# Shaping a minibinder against ribonuclease VapC

A lone phenylalanine is the only aromatic residue in this site on ribonuclease VapC, from the Terrabacteria group. The rest of the largely helical surface mixes aliphatic, small polar and positively charged side chains.

Target sequence: MIYFDTSALVKLVCEEPETKALRAWMDERPTAGRATSSLARVELIRAVRHEGDAAIRLASMILVELDNVTMTFDLLDTAGALPFQLKSLDAIHLTSAMRFRGDLEAFVTYDRRLATAAHDAGLPVAAPA

Starting binder, 94 residues: KKKKKKGKIDLEEFADAAKTIIEVQPKEYQEVLKELLEFVEEVVGDGYITREEFDYLADELLKMGRKAPPVVAEGIYLMYAMLLQMQEEAEEEQ

Co-folded model of the target and the binder:
Amino acid sequence: MIYFDTSALVKLVCEEPETKALRAWMDERPTAGRATSSLARVELIRAVRHEGDAAIRLASMILVELDNVTMTFDLLDTAGALPFQLKSLDAIHLTSAMRFRGDLEAFVTYDRRLATAAHDAGLPVAAPA
Amino acid sequence: KKKKKKGKIDLEEFADAAKTIIEVQPKEYQEVLKELLEFVEEVVGDGYITREEFDYLADELLKMGRKAPPVVAEGIYLMYAMLLQMQEEAEEEQ
Repeated sequence: MIYFDTSALVKLVCEEPETKALRAWMDERPTAGRATSSLARVELIRAVRHEGDAAIRLASMILVELDNVTMTFDLLDTAGALPFQLKSLDAIHLTSAMRFRGDLEAFVTYDRRLATAAHDAGLPVAAPA
Repeated sequence: KKKKKKGKIDLEEFADAAKTIIEVQPKEYQEVLKELLEFVEEVVGDGYITREEFDYLADELLKMGRKAPPVVAEGIYLMYAMLLQMQEEAEEEQ
């Protein structure tokens, strides 16, 4: 299982310096499951809508292909109790990825603070570039 | 222009995020979530969410989510998460 936070998903919608490397890295792992949070459905659309309708459609297509970690009270409670200094949305992503802990092949993020916290939590962090 | 200098959450911006959340929910649950957005708008009233209104709304959203059926609760928790993000951004602008 590969978990993507919103910073990683934005690079798949918007062409950025890391986009080529990220796509190639994913193509090397065609059988791995791909997941994100229900939160990313909201975050990604809002992050890319200034790029126009084509970006919104691409974001929607990418999100359809991903498995989804549901927002629950227990998830929010766990996220709030994490021993890291994280923004609330980053804590939700980290907690969501931890649901796959035994089967998690990679936690993909380009946010440095979130990447550090994920590494300290024992997750296999990746930021292909 | 306008609101980002106040260190407060713009109600229109929250409403826009809430509408995005509602649109991704099953049609059967969209009306309930629309009524919840109306509740938030009635509490705020003045176009900006004060810290006191934020504290009240955050607590109320969590209570409502805990009592709601799971599929409705997810929409409520997404609104809660967006409210938290906007408060954190507002505090960073100060």

All structures and binding effects here are computed estimates, untested by experiment. Each trial is compared with the baseline, the best design so far. Changes are always made in the binder, and the partners they touch belong to the target.

## Helix 4 and the hydrophobic surface

The first trial changes tyrosine 80 to arginine, replacing a ring that rests on the target's Leu76. Per the model, this probably lowers affinity. The arginine finds no stable partner, suggesting that a flexible, charged chain covers leucine poorly.

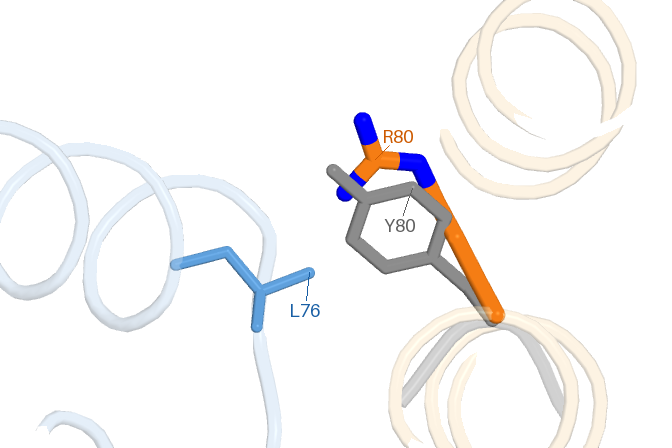
Tyrosine 80 to arginine beside Leu76, with the old side chain gray, the new one orange and target residues blue. Here and below, any dashes link polar atoms that lie close in one sampled model; the text follows the consensus of the predictions, so the two can differ.

Next come glutamate 74 to alanine, tyrosine 77 to leucine and glutamate 88 to glutamine. Glu74 hydrogen-bonds to Ser38 and the Met71 backbone, Tyr77 lies against Met71, Thr72, Phe73 and Leu76, and Glu88 hydrogen-bonds to Ser88. As a result of these changes, predicted affinity holds, and the baseline stays. The hydrogen bonds vanish, but leucine keeps most of the tyrosine's partners. The binder also shifts, and new helix 1 contacts with Arg41, Ile45 and Arg49 may compensate.

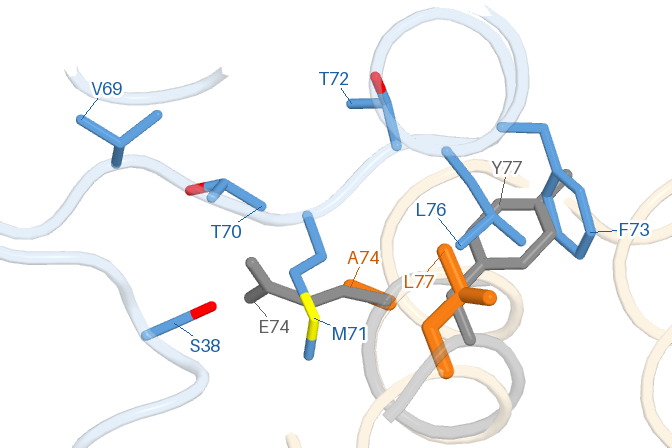
Tyrosine 77 to leucine and glutamate 74 to alanine, with Ser38, Met71, Phe73 and Leu76.

Another trial combines tyrosine 77 to phenylalanine, tyrosine 80 to tryptophan and alanine 81 to arginine. Both tyrosines touch Leu76, while Ala81 grazes Leu39, Met71, Leu89 and Ile92. At first pass, predicted binding suffers badly. No reliable bound arrangement emerges. Arginine may be too large and polar for its hydrophobic surroundings, though its effect is not isolated.

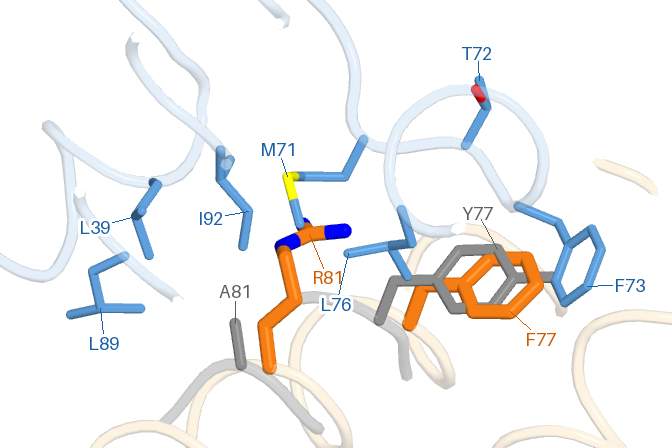
Tyrosine 77 to phenylalanine and alanine 81 to arginine, overlaid on the earlier pose, near Leu39, Met71, Phe73 and Leu89.

Changing leucine 78 to glycine removes a side chain nestled against Ser38, Leu39 and Met71. Benchmarked against the baseline, the variant ranks far lower for predicted binding. Glycine hardly reaches the target, and the binder's Glu74 stops packing against Met71. Lost hydrophobic burial is a likely cause, perhaps compounded by glycine's tendency to loosen helices.

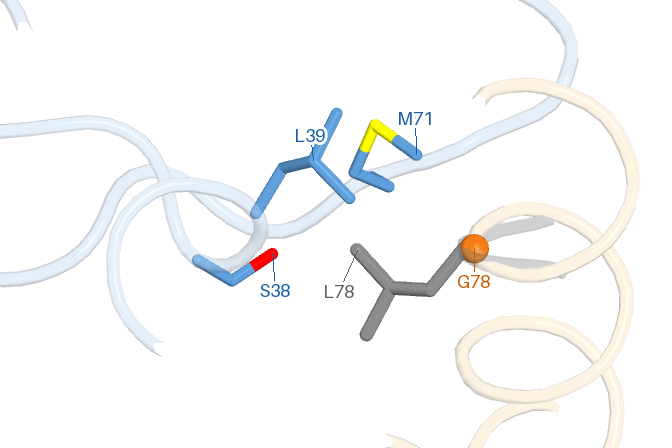
Leucine 78 to glycine, with Ser38, Leu39 and Met71.

## Helix 1 and the arginine-bearing helix

On helix 1, alanine 17 to aspartate replaces a methyl group lying against Arg46. In modelled binding, this presumably makes the binder superior, and it becomes the baseline. Asp17 forms salt bridges with Arg46 and Arg49, which the binder's Asp16 relinquishes. The pose shifts, bringing binder residues 21 and 24 against Ile45. The gain may reflect both better-placed charge and added packing.

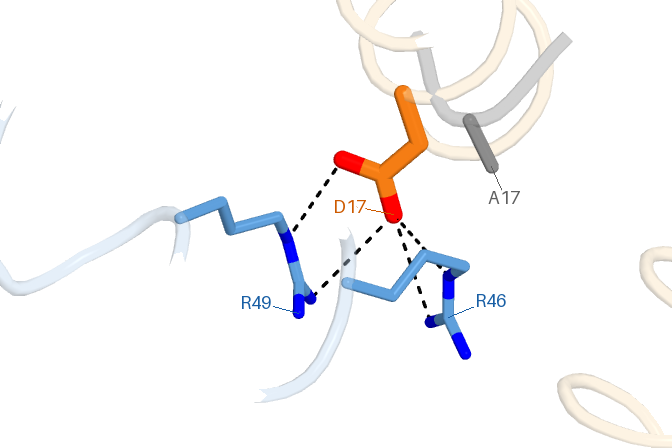
Alanine 17 to aspartate beside Arg46 and Arg49, with the old binder overlaid on the new pose.

Valine 24 to threonine puts a hydroxyl on a side chain that touches Ile45 and Ile56. The likely effect is that predicted binding gets neither stronger nor weaker, so valine stays. The similarly shaped threonine keeps Ile45, and Ile56 appears dispensable.

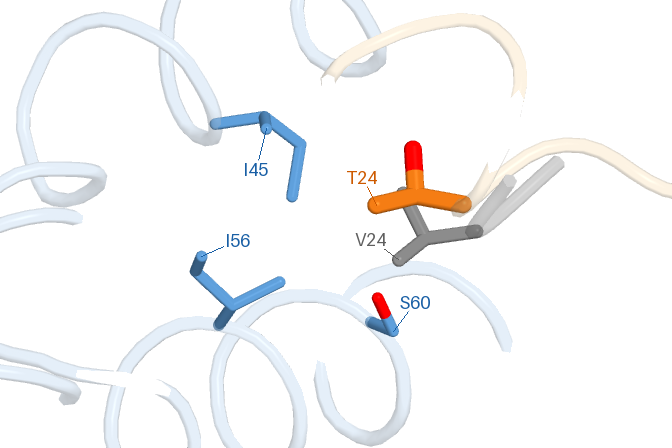
Valine 24 to threonine, with Ile45, Ile56 and Ser60.

## The central surface and its lysine flank

Valine 24 to tyrosine is then joined by tyrosine 77 to leucine and leucine 78 to tyrosine. Val24 meets Ile45 and Ile56, Tyr77 the stretch from Met71 to Leu76, and Leu78 now Arg41, Val42 and Met71. Per the model, the combination probably lowers affinity. Positions 77 and 78 keep their partners, while position 24 loses Ile45 and the binder's Pro26 leaves Arg41. With contacts gained elsewhere too, the cause is unclear.

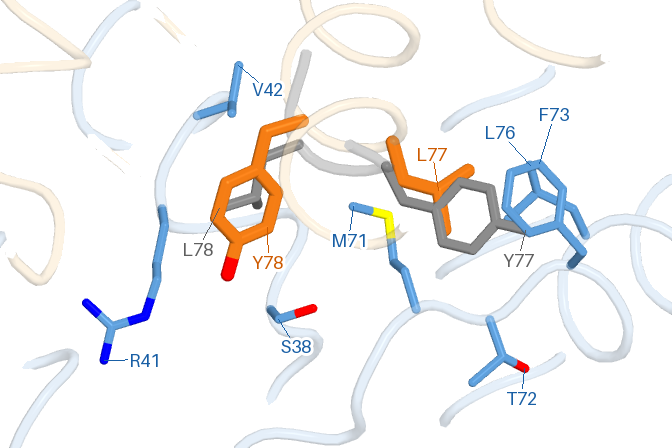
Tyrosine 77 to leucine and leucine 78 to tyrosine, with Arg41, Val42, Met71 and Phe73.

The next trial makes glutamate 74 to phenylalanine, leucine 84 to lysine and glutamate 88 to leucine. The glutamates hydrogen-bond to Ser38 and Ser88 respectively, and Leu84 skims Ser88 and Leu89. As a result, predicted affinity falls sharply. The model cannot place the binder with confidence. Greasy groups at polar sites, or a lysine near the target's Lys87, could be responsible.

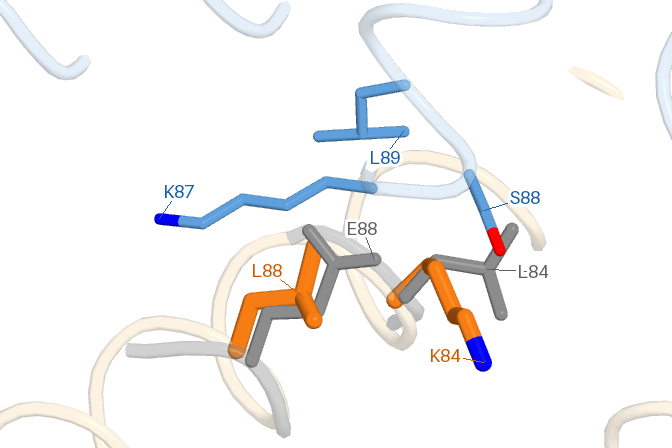
Glutamate 88 to leucine and leucine 84 to lysine, with Lys87, Ser88 and Leu89.

Glutamine 25 to glutamate, glutamate 74 to aspartate and methionine 82 to isoleucine follow. Gln25 bonds to the Arg41 backbone, Glu74 to Ser38, and Met82 touches Val42 and Arg46. At first pass, the set seems neutral for predicted binding and is not kept. Glu25 forms a salt bridge with Arg41, possibly offsetting the shorter Asp74's lost hydrogen bond. Ile82 retains Val42.

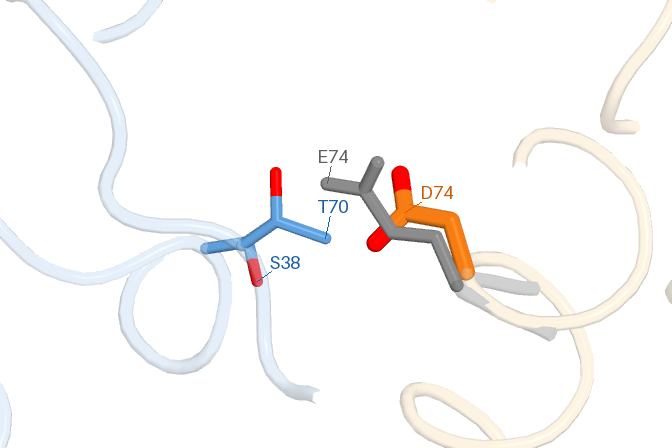
Glutamate 74 to aspartate, with Ser38 and Thr70.

## Around Arg46 and along helix 4

Glutamate 13 to aspartate shortens a residue with no lasting target contact. Against the baseline, the variant ranks about equally for predicted binding and is set aside. Aspartate likewise finds no partner, which probably explains the result.

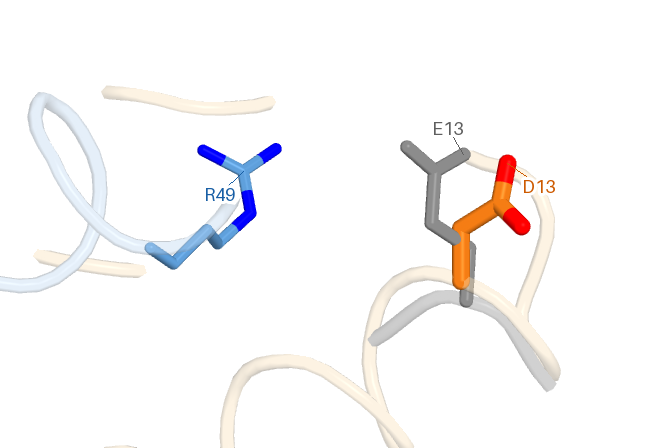
Glutamate 13 to aspartate, with Arg49.

Isoleucine 21 to valine accompanies leucine 78 to phenylalanine and glutamate 88 to aspartate. Ile21 touches Val42, Ile45 and Arg46, Leu78 touches Arg41, Val42 and Met71, and Glu88 bonds to Ser88. In modelled binding, the variant is presumably on par with the baseline, which stays. Val21 loses Ile45 and Asp88 its hydrogen bonds, while Phe78 keeps the leucine's partners and adds Ser38. Position 78 thus seems able to hold a ring.

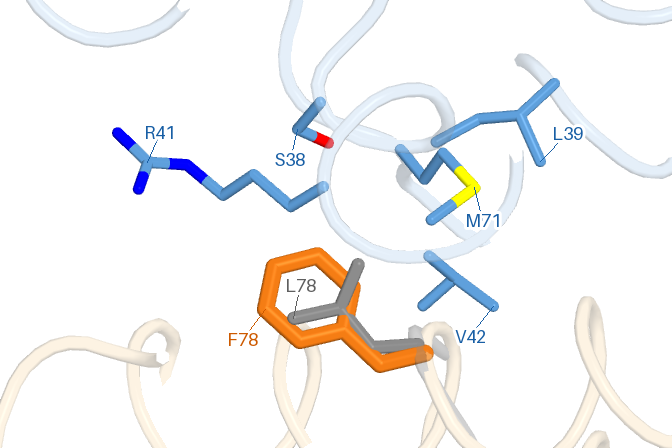
Leucine 78 to phenylalanine, with Ser38, Arg41, Val42 and Met71.

Methionine 86 to glycine strips away a side chain resting on Arg46. Predicted binding likely gets neither stronger nor weaker, and methionine stays. The contact disappears, as does the hydrogen bond from the binder's Gln85 to Arg46. The binder's Asp17 and Glu89 now lean on that arginine, perhaps compensating.

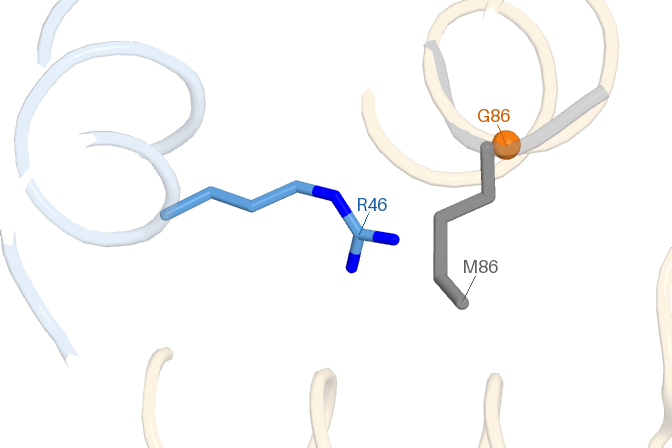
Methionine 86 to glycine, with Arg46.

Glutamate 92 to aspartate shortens the acid paired with Lys87. Per the model, this probably does not alter affinity, and it is not adopted. The salt bridge survives, suggesting that either length serves.

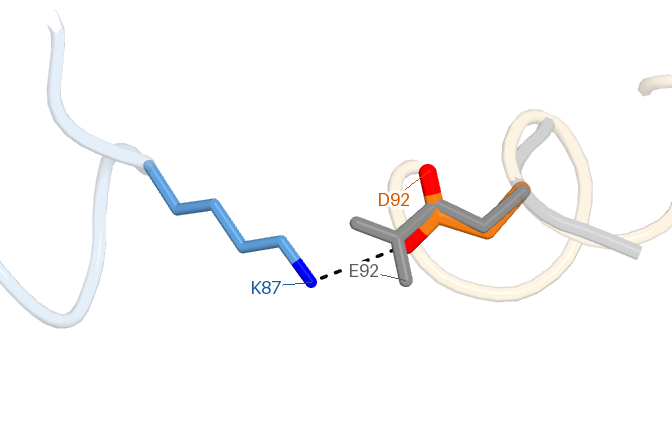
Glutamate 92 to aspartate, with Lys87.

A further trial combines alanine 81 to glutamine, methionine 86 to leucine and glutamate 92 to lysine. Ala81 brushes Leu39 and Leu89, Met86 touches Arg46, and Glu92 pairs with Lys87. As a result, computed affinity drops steeply. Leu86 keeps Arg46 and Gln81 presses on Leu39, but the Lys87 salt bridge goes. The binder's Tyr80 also leaves Leu76, and its Glu88 stops bonding to Ser88. Crowding at 81 and charge reversal at 92 are both plausible causes.

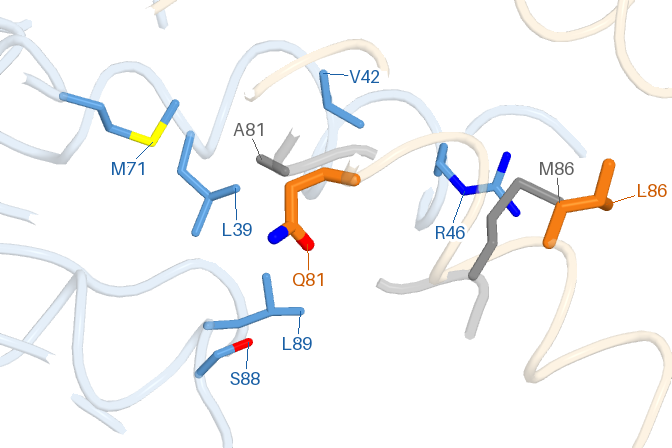
Alanine 81 to glutamine and methionine 86 to leucine, with Leu39, Arg46 and Leu89.

Glutamine 25 to glutamate returns, with glutamine 85 to tryptophan and methionine 86 to tyrosine. Gln25 bonds to the Arg41 backbone, Gln85 bonds to Arg46 beside Glu43 and Leu89, and Met86 touches Arg46. At first pass, the set seems to hurt predicted binding severely. Glu25 again pairs with Arg41 and Tyr86 bonds to Arg46, but Trp85 loses the glutamine's bond and Glu43 contact. The binder's Glu74 also releases Ser38. Since Glu25 was tolerated earlier, the bulky rings are the likelier cause.

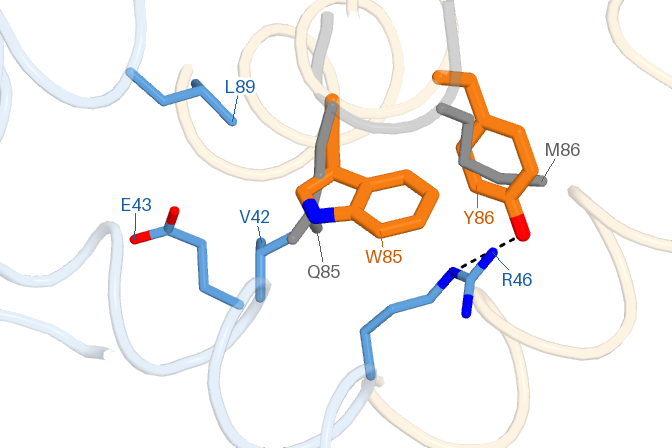
Glutamine 85 to tryptophan and methionine 86 to tyrosine, with Glu43, Arg46 and Leu89.

## The neighborhood of Arg41

Glutamate 13 to aspartate and valine 24 to threonine are now combined with glutamine 25 to threonine. Glu13 has no steady partner, Val24 touches Ile45 and Ile56, and Gln25 bonds to the Arg41 backbone. Against the baseline, this variant ranks higher for predicted binding and replaces it. Both threonines hydrogen-bond to Arg41, as do the binder's backbone groups at 21 and 24, while Asp13 stays unengaged. This network plausibly explains the gain. The changes at 13 and 24 were each neutral alone, but Thr25 is never tested separately, so credit belongs to the combination.

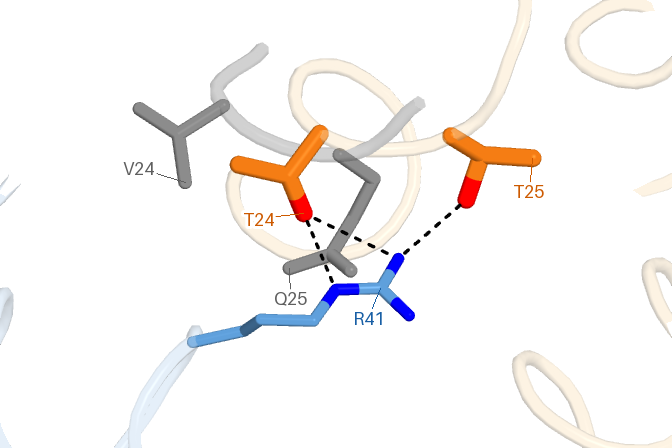
Valine 24 to threonine and glutamine 25 to threonine beside Arg41, with the old binder overlaid on the new pose.

Glutamate 74 to glutamine comes with leucine 78 to phenylalanine and glutamate 92 to threonine. Glu74 now pairs with Arg41 and bonds to Ser38 and the Met71 backbone. Leu78 touches Ser38, Leu39, Arg41 and Met71, and Glu92 pairs with Lys87. In modelled binding, the variant is presumably far inferior. Both salt bridges and the hydrogen bonds at 74 disappear, and Phe78 touches only Val42 and Met71. Phenylalanine was tolerated before, so the lost acids may matter more, although the ring could fit this baseline less well.

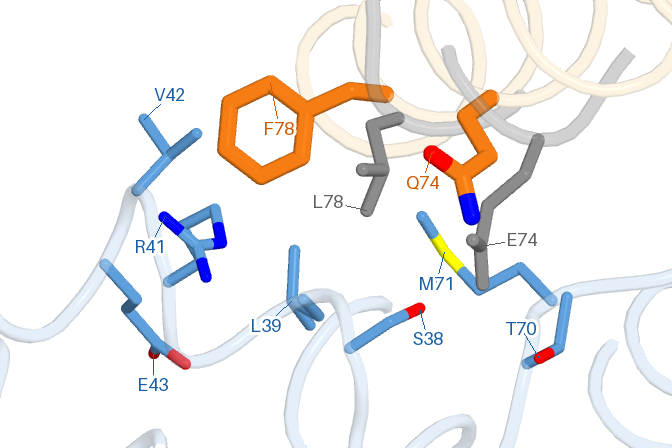
Leucine 78 to phenylalanine and glutamate 74 to glutamine, with Ser38, Arg41, Val42 and Met71.

## What the target asks of a binder

The best design carries alanine 17 to aspartate, glutamate 13 to aspartate, valine 24 to threonine and glutamine 25 to threonine. It is predicted to bind better than the start, with a confidently modelled interface.

Final sequence: KKKKKKGKIDLEDFADDAKTIIETTPKEYQEVLKELLEFVEEVVGDGYITREEFDYLADELLKMGRKAPPVVAEGIYLMYAMLLQMQEEAEEEQ

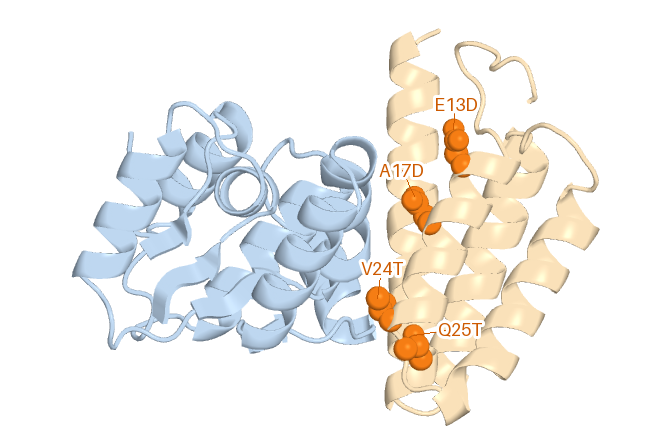
The final complex, with the target pale blue, the binder pale orange and side chains that differ from the start as orange spheres.

The predictions favor a hydrophobic center on helix 4. Binder position 78 needs bulk against Leu39 and Met71, with leucine the best-supported choice. Tyr80 covers Leu76, and tyrosine or leucine at 77 covers Met71 and Phe73.

Around this center, they favor polar partners for the target's positive charges: aspartate at 17 for Arg46, threonines at 24 and 25 for Arg41, and an acid at 92 for Lys87. Glu74 and Glu88 supply hydrogen bonds to the target's Ser38 and Ser88, though both can be replaced in some combinations. Binder positions 13 and 86 appear to contribute little.

The clearest things to avoid are glycine at 78 and arginine at 80. Combined changes also argue, less conclusively, against enlarging Ala81, placing rings at both 85 and 86, making 74 and 88 hydrophobic, or removing the negative charge at 92.